Nanobody mutations against a Rhodobacterales response regulatory domain-containing protein

Target sequence: MRVLFVDDEADILELIEIAIDFEDDIHPVFAPSGLEAIELIQAEPFDVIVLDVMMPWPDGPEVLRIARSAENQNNAKIVMCTAKTSPEDEQELRALGADHVLHKPFKPLKLADYLRNL

Starting nanobody (each chain is numbered sequentially as shown): EVQLVESGGGLVQPGGSLRLSCAASGFTISYYYMSWVRQAPGKGLEWIGRIRPFLPPDYNPSLKSLVTISRDNSKNTLYLQMNSLRAEDTATYYCAKPPRGEKASGGVDGLDYWGQGTTVTVSS

In silico complex, binder last:
Amino acid sequence: MRVLFVDDEADILELIEIAIDFEDDIHPVFAPSGLEAIELIQAEPFDVIVLDVMMPWPDGPEVLRIARSAENQNNAKIVMCTAKTSPEDEQELRALGADHVLHKPFKPLKLADYLRNL
Amino acid sequence: EVQLVESGGGLVQPGGSLRLSCAASGFTISYYYMSWVRQAPGKGLEWIGRIRPFLPPDYNPSLKSLVTISRDNSKNTLYLQMNSLRAEDTATYYCAKPPRGEKASGGVDGLDYWGQGTTVTVSS
């Protein structure tokens, strides 16, 4: 399973790497910005894209729009990570093309099983 | 195209120090796993260690006290610092990486892209 993790907070990406370090079936690629995420999305296909909503532009929703326009990502599942909890915010992300919404803070020890069950 | 070019090898006295470089092109090293591997004359491959995107480097326990792996992201270059060198450290040293988006598993398995190597000779 090839997973792109996108978050502008390096501490979050480090926590993700710790959480999946021993998971042999999860092959991470990390992007610390929306700009780097777009480059990776255009260069190679992913099984899952885990995408933070709140980032400096290009933000999570913009990266989501680009990923949904990319034919090499037609089979990718896109998970949006957000601290917002309102049903309206979640419905907006799903209307933009998100397959799932993951609320922050999430449990790092559960991340691998969460990704496997998408 | 992925290319890895090692340099910095040469003759060094026992107890000496040496820093090897691995210049990478065709990808950005800061987001990927990469390894140093060596092969002594007439011996098999020995994994030295790996650099990880955010976690500290991971080392072969038998070499941990002698080596430090680092990178300079602005130069897209991986380094191997070796100290207190011994005759048994005479080898060809390679940098290597797995396929894009794969972790190195703490060994030589799954390393698909290799440099030509740089030779280190430790001799009095």

All structures and outcomes here are computed predictions, and no binding has been measured.

Step 1. After R100->I, is the binder predicted to attach to the target better than before? Result: No, about as before. In the binder's CDR3 loop, R100 makes a backbone hydrogen bond to target R2 and rests against target E44. Isoleucine keeps only the E44 contact, but binder G101 and E102 gain hydrogen bonds to target H27, which may compensate. The starting design stays.

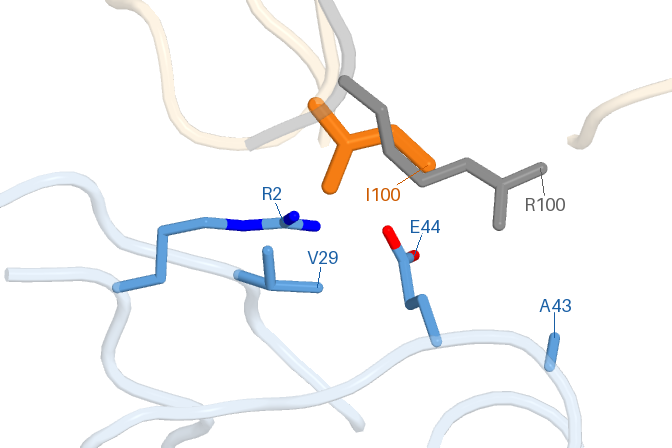
R100->I, with the old side chain gray, the new one orange, and target R2, V29, A43 and E44 blue. Here and below, any dashes link polar atoms that lie close in one sampled model; a bond that most other predictions lack is treated as absent in the text.

Step 2. Judge the Y33->D variant: does predicted binding drop? Result: Yes, it drops sharply. Binder Y33, in CDR1, hydrogen-bonds to E17 on a target helix, whereas the variant cannot be placed reliably on the target. Aspartate is probably too short for that bond and repelled by the glutamate. Y33 stays.

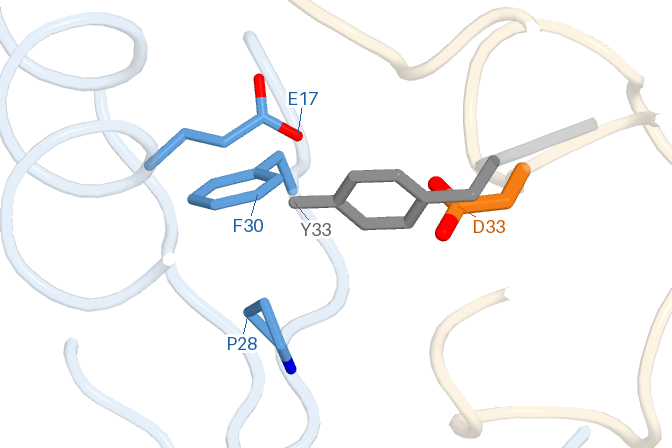
Y33->D beside target E17, P28 and F30.

Step 3. In predicted binding, is R50->G an improvement or a regression over the best design so far? Result: A large regression. Binder R50, in CDR2, forms a salt bridge with target D21. Glycine has no side chain to pair with that acid, which may be why no dependable complex emerges. R50 stays.

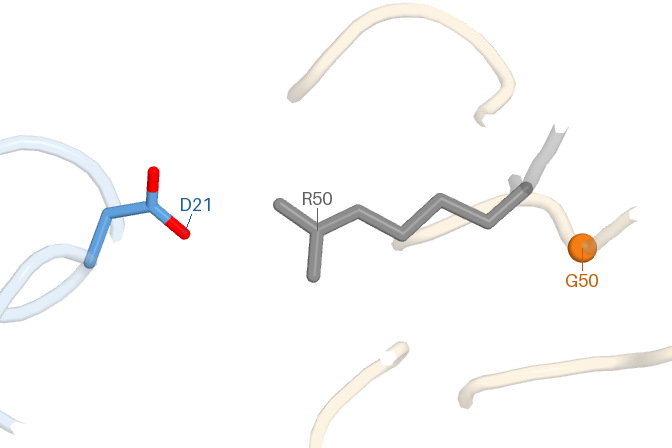
R50->G beside target D21.

Step 4. After G101->E, is the binder expected to attach better? Result: No, far less well. Binder G101, in CDR3, only grazes target R2, H27, P28 and V29, and with glutamate the binder's placement becomes uncertain. There may be little room for a side chain so near the target's strands. G101 stays.

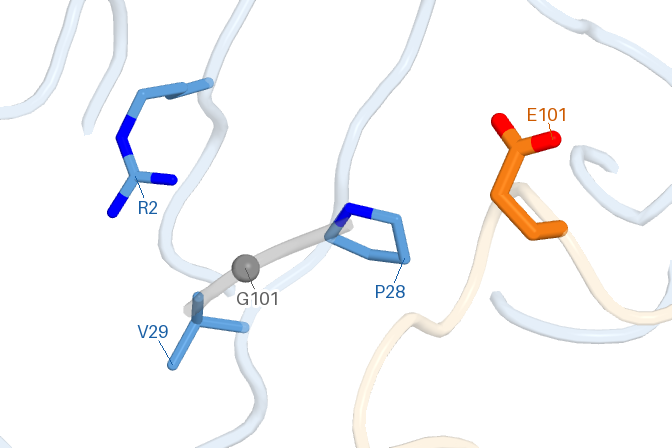
G101->E laid onto the earlier design's pose, with target R2, P28 and V29.

Step 5. Consider L55->W: does modelled binding drop? Result: Yes, steeply. Binder L55, in CDR2, lies against target E17, I18 and D21 and makes a backbone hydrogen bond to E17. The variant finds no convincing position, suggesting that tryptophan's double ring is too bulky for this helix surface. The mutation is discarded.

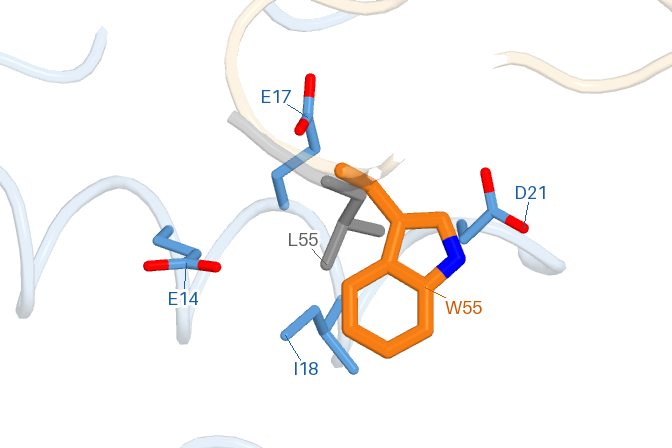
L55->W beside target E14, E17, I18 and D21.

Step 6. Is F54->V an improvement or a regression in computed binding? Result: An improvement. Like phenylalanine, valine at this CDR2 position contacts target L13, E14 and F30 and makes a backbone hydrogen bond to E17. Other contacts shift: binder L55 trades target D21 for E14, binder P53 leaves target E17, and binder R52 loses its salt bridge with target D21. A smaller hydrophobic group may fit more easily, but the contacts do not clearly explain the gain. V54 is carried forward.

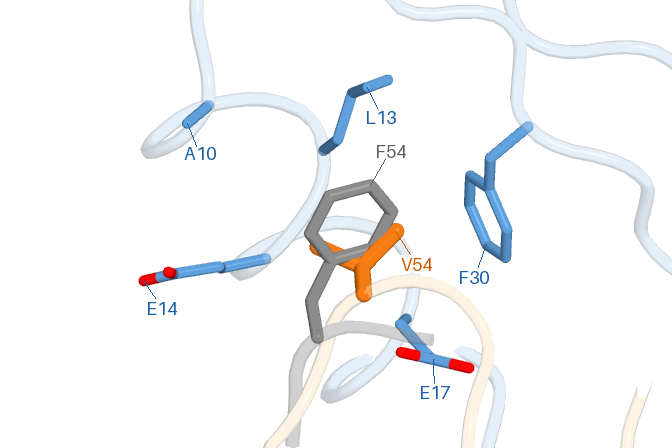
F54->V among target L13, E14, E17 and F30.

Step 7. With Y33->R, is the binder predicted to attach better than the best design so far? Result: No, far less well. Tyrosine hydrogen-bonds to target E17, and although arginine offers a complementary charge, the variant has no reliable bound arrangement. Since aspartate also fares badly, the position probably depends on tyrosine's ring and the placement of its hydroxyl. Y33 stays.

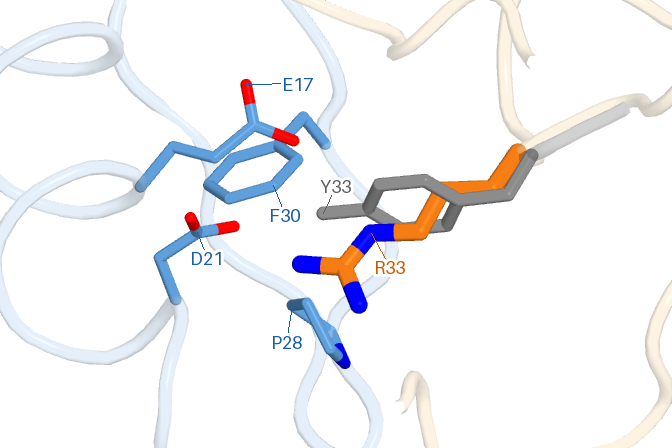
Y33->R beside target E17, D21, P28 and F30.

Step 8. Judge the S105->R variant: does predicted binding drop? Result: No, it climbs. Binder S105, in CDR3, has no consistent contact with the target. Arginine forms a salt bridge with target D24, hydrogen-bonds to the backbone of D21, and lies along D21 and F22. Its length and positive charge appear to suit this acidic helix end and loop. Binder Y33 also gains packing against target E17. R105 is carried forward with V54.

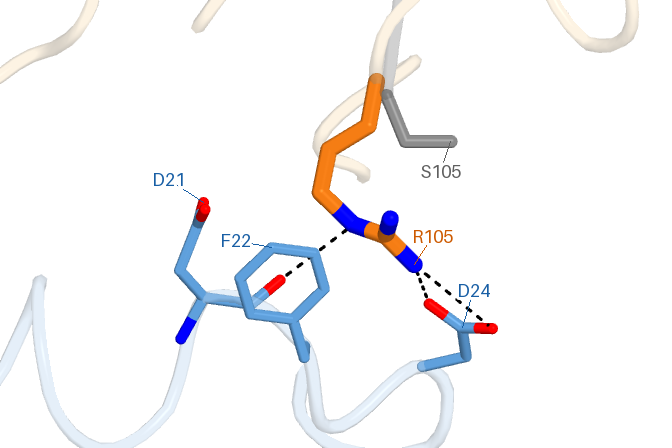
S105->R beside target D21, F22 and D24.

Step 9. In modelled binding, is G101->T an improvement or a regression? Result: A regression. Where glycine skims target R2, H27 and P28, threonine presses against H27 and V29. Elsewhere, binder D58 comes near the likewise negative target D21. The added contact may amount to crowding, as suspected for glutamate here. G101 stays.

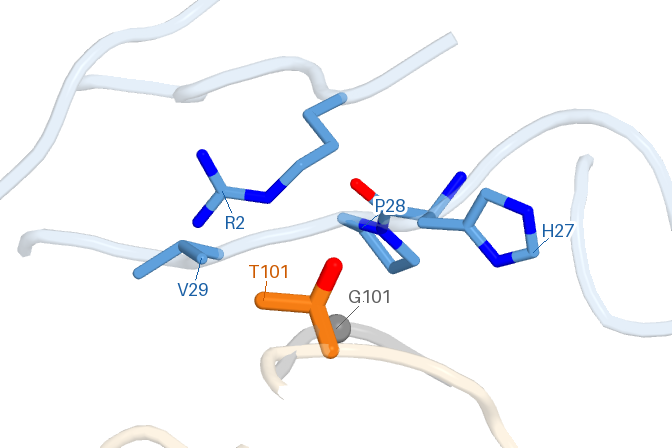
G101->T beside target R2, H27, P28 and V29.

Step 10. After Y31->H, is the binder expected to attach better? Result: No, about as before. Binder Y31, in CDR1, hydrogen-bonds to target E36 and E39 and leans on E36 and L40. Histidine keeps all of this except the E39 bond, so a smaller polar ring seems sufficient against this helix. Y31 stays.

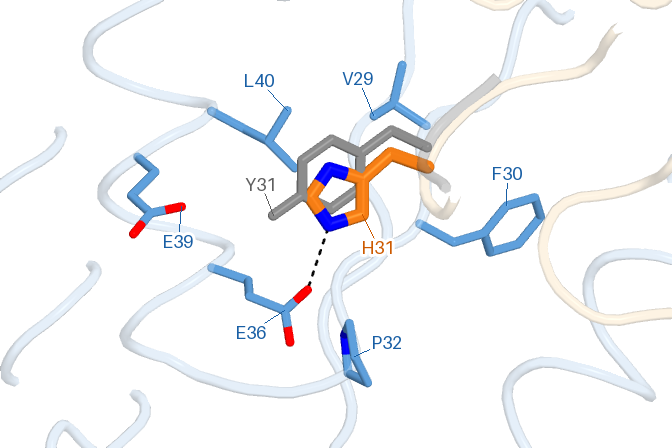
Y31->H near target E36, E39 and L40.

Step 11. Consider L55->H: does computed binding drop? Result: Yes, by a wide margin. Leucine now contacts target E14, E17 and I18. Histidine still meets E14 and I18, keeps the backbone hydrogen bond to E17 and even adds another hydrogen bond to it. These contacts do not explain the fall, although a ring may fit poorly here, as with tryptophan. The mutation is discarded.

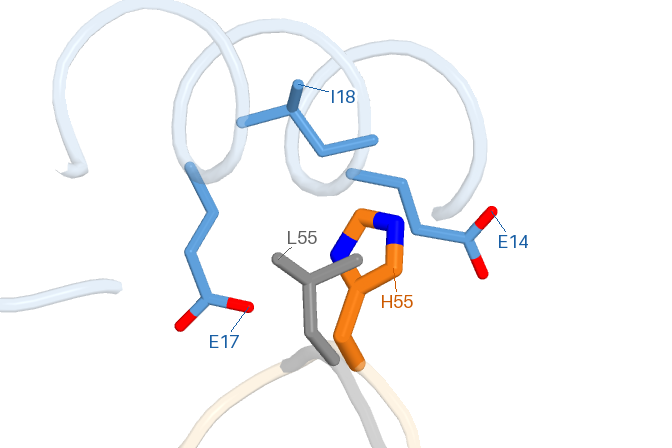
L55->H beside target E14, E17 and I18.

Step 12. Is R100->G an improvement or a regression in predicted binding? Result: Neither; it performs on par. In the best design so far, binder R100 has a salt bridge with target E44 and a backbone hydrogen bond to target R2, but also sits near R2's positive charge. Glycine only brushes those residues, so lost attraction and relieved repulsion may cancel. R100 stays.

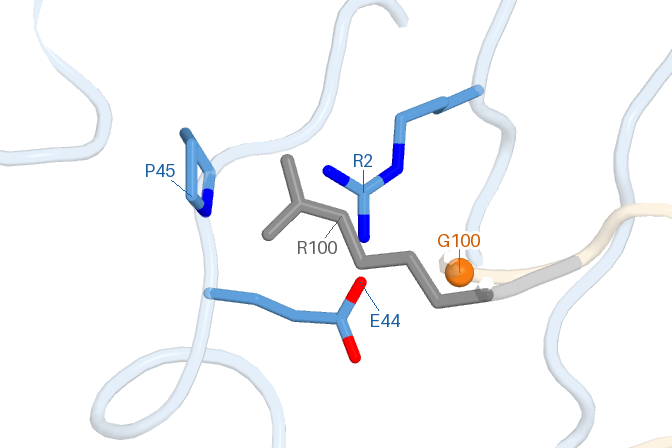
R100->G near target R2, E44 and P45.

Step 13. After L55->A, is the binder predicted to attach better? Result: Yes, it attaches better. Alanine gives up leucine's contact with target E14 but still touches E17 and I18 and keeps the backbone hydrogen bond to E17. Binder R52 regains its salt bridge with target D21, while losses elsewhere include binder Y32's hydrogen bond to target E44. The small side chain plausibly lets CDR2 settle against the helix. A55 is carried forward with V54 and R105.

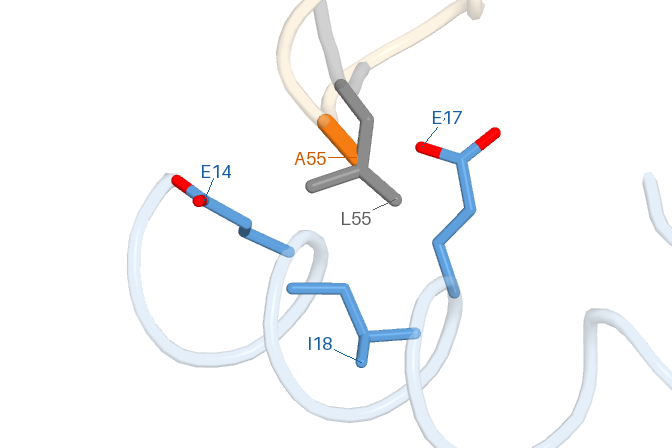
L55->A beside target E14, E17 and I18.

Step 14. Judge G101->E in this updated design: does modelled binding drop? Result: Yes, it drops heavily. Glycine's faint contacts give way to a salt bridge with target R2 and packing against H27, P28 and V29, but the glutamate also lies near negative target E44. Crowding and repulsion probably outweigh the new bridge. G101 stays.

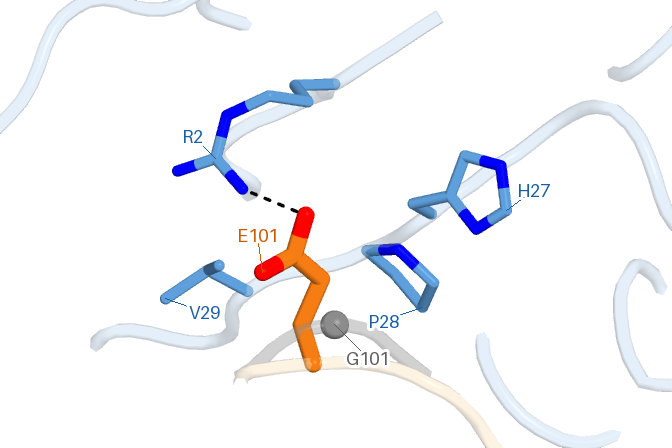
G101->E beside target R2, H27, P28 and V29.

Step 15. In computed binding, is P56->G an improvement or a regression? Result: Neither; it is on par. Binder P56, in CDR2, rests against target E14, while glycine makes no lasting contact. The proline's contact therefore seems to contribute little. P56 stays.

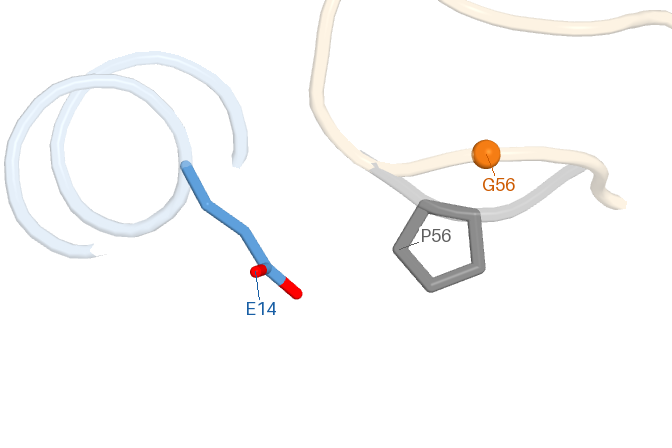
P56->G beside target E14.

Step 16. With Y31->I, is the binder expected to attach better? Result: No, less well. Tyrosine's hydrogen bonds to target E36 and E39 disappear, and isoleucine only grazes target F30 and L40. Since histidine is tolerated, this position appears to prefer a ring that can donate a hydrogen bond. Y31 stays.

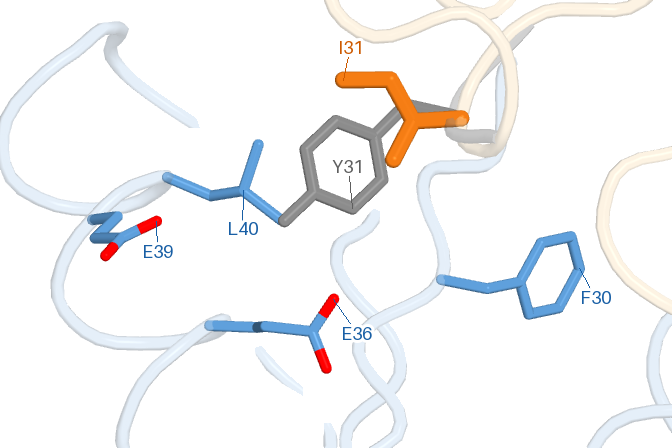
Y31->I near target F30, E36, E39 and L40.

The best design overall carries F54->V, L55->A and S105->R. It is predicted to bind far better than the start, and its interface is modelled with confidence.

Its sequence: EVQLVESGGGLVQPGGSLRLSCAASGFTISYYYMSWVRQAPGKGLEWIGRIRPVAPPDYNPSLKSLVTISRDNSKNTLYLQMNSLRAEDTATYYCAKPPRGEKARGGVDGLDYWGQGTTVTVSS

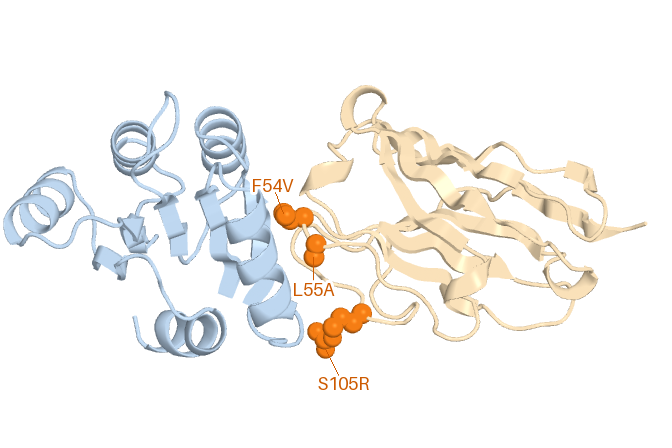
The whole final complex, with the target pale blue, the binder pale orange, and side chains that differ from the start as orange spheres.

Against this largely acidic surface, the predictions favor well-placed positive charges and hydrogen-bond donors. Binder R50 and R52 pair with target D21, and binder R105 with target D24, while binder K103 hydrogen-bonds to the nearby target backbone. R52 and K103 are never mutated, so their roles rest on contacts alone. In CDR1, the predictions favor tyrosine at 33, facing target E17, and tyrosine or histidine at 31, facing target E36.

Where the binder lies close to the target, the predictions favor small side chains: valine at 54 and alanine at 55 against the helix carrying target E17, and glycine at 101 over the target's strands. Binder positions 100 and 56 tolerate the mutations tried. The changes to avoid, by these predictions, are removing the side chain of binder R50 and placing aspartate or arginine at 33, isoleucine at 31, tryptophan or histidine at 55, or threonine or glutamate at 101, even where they add contacts.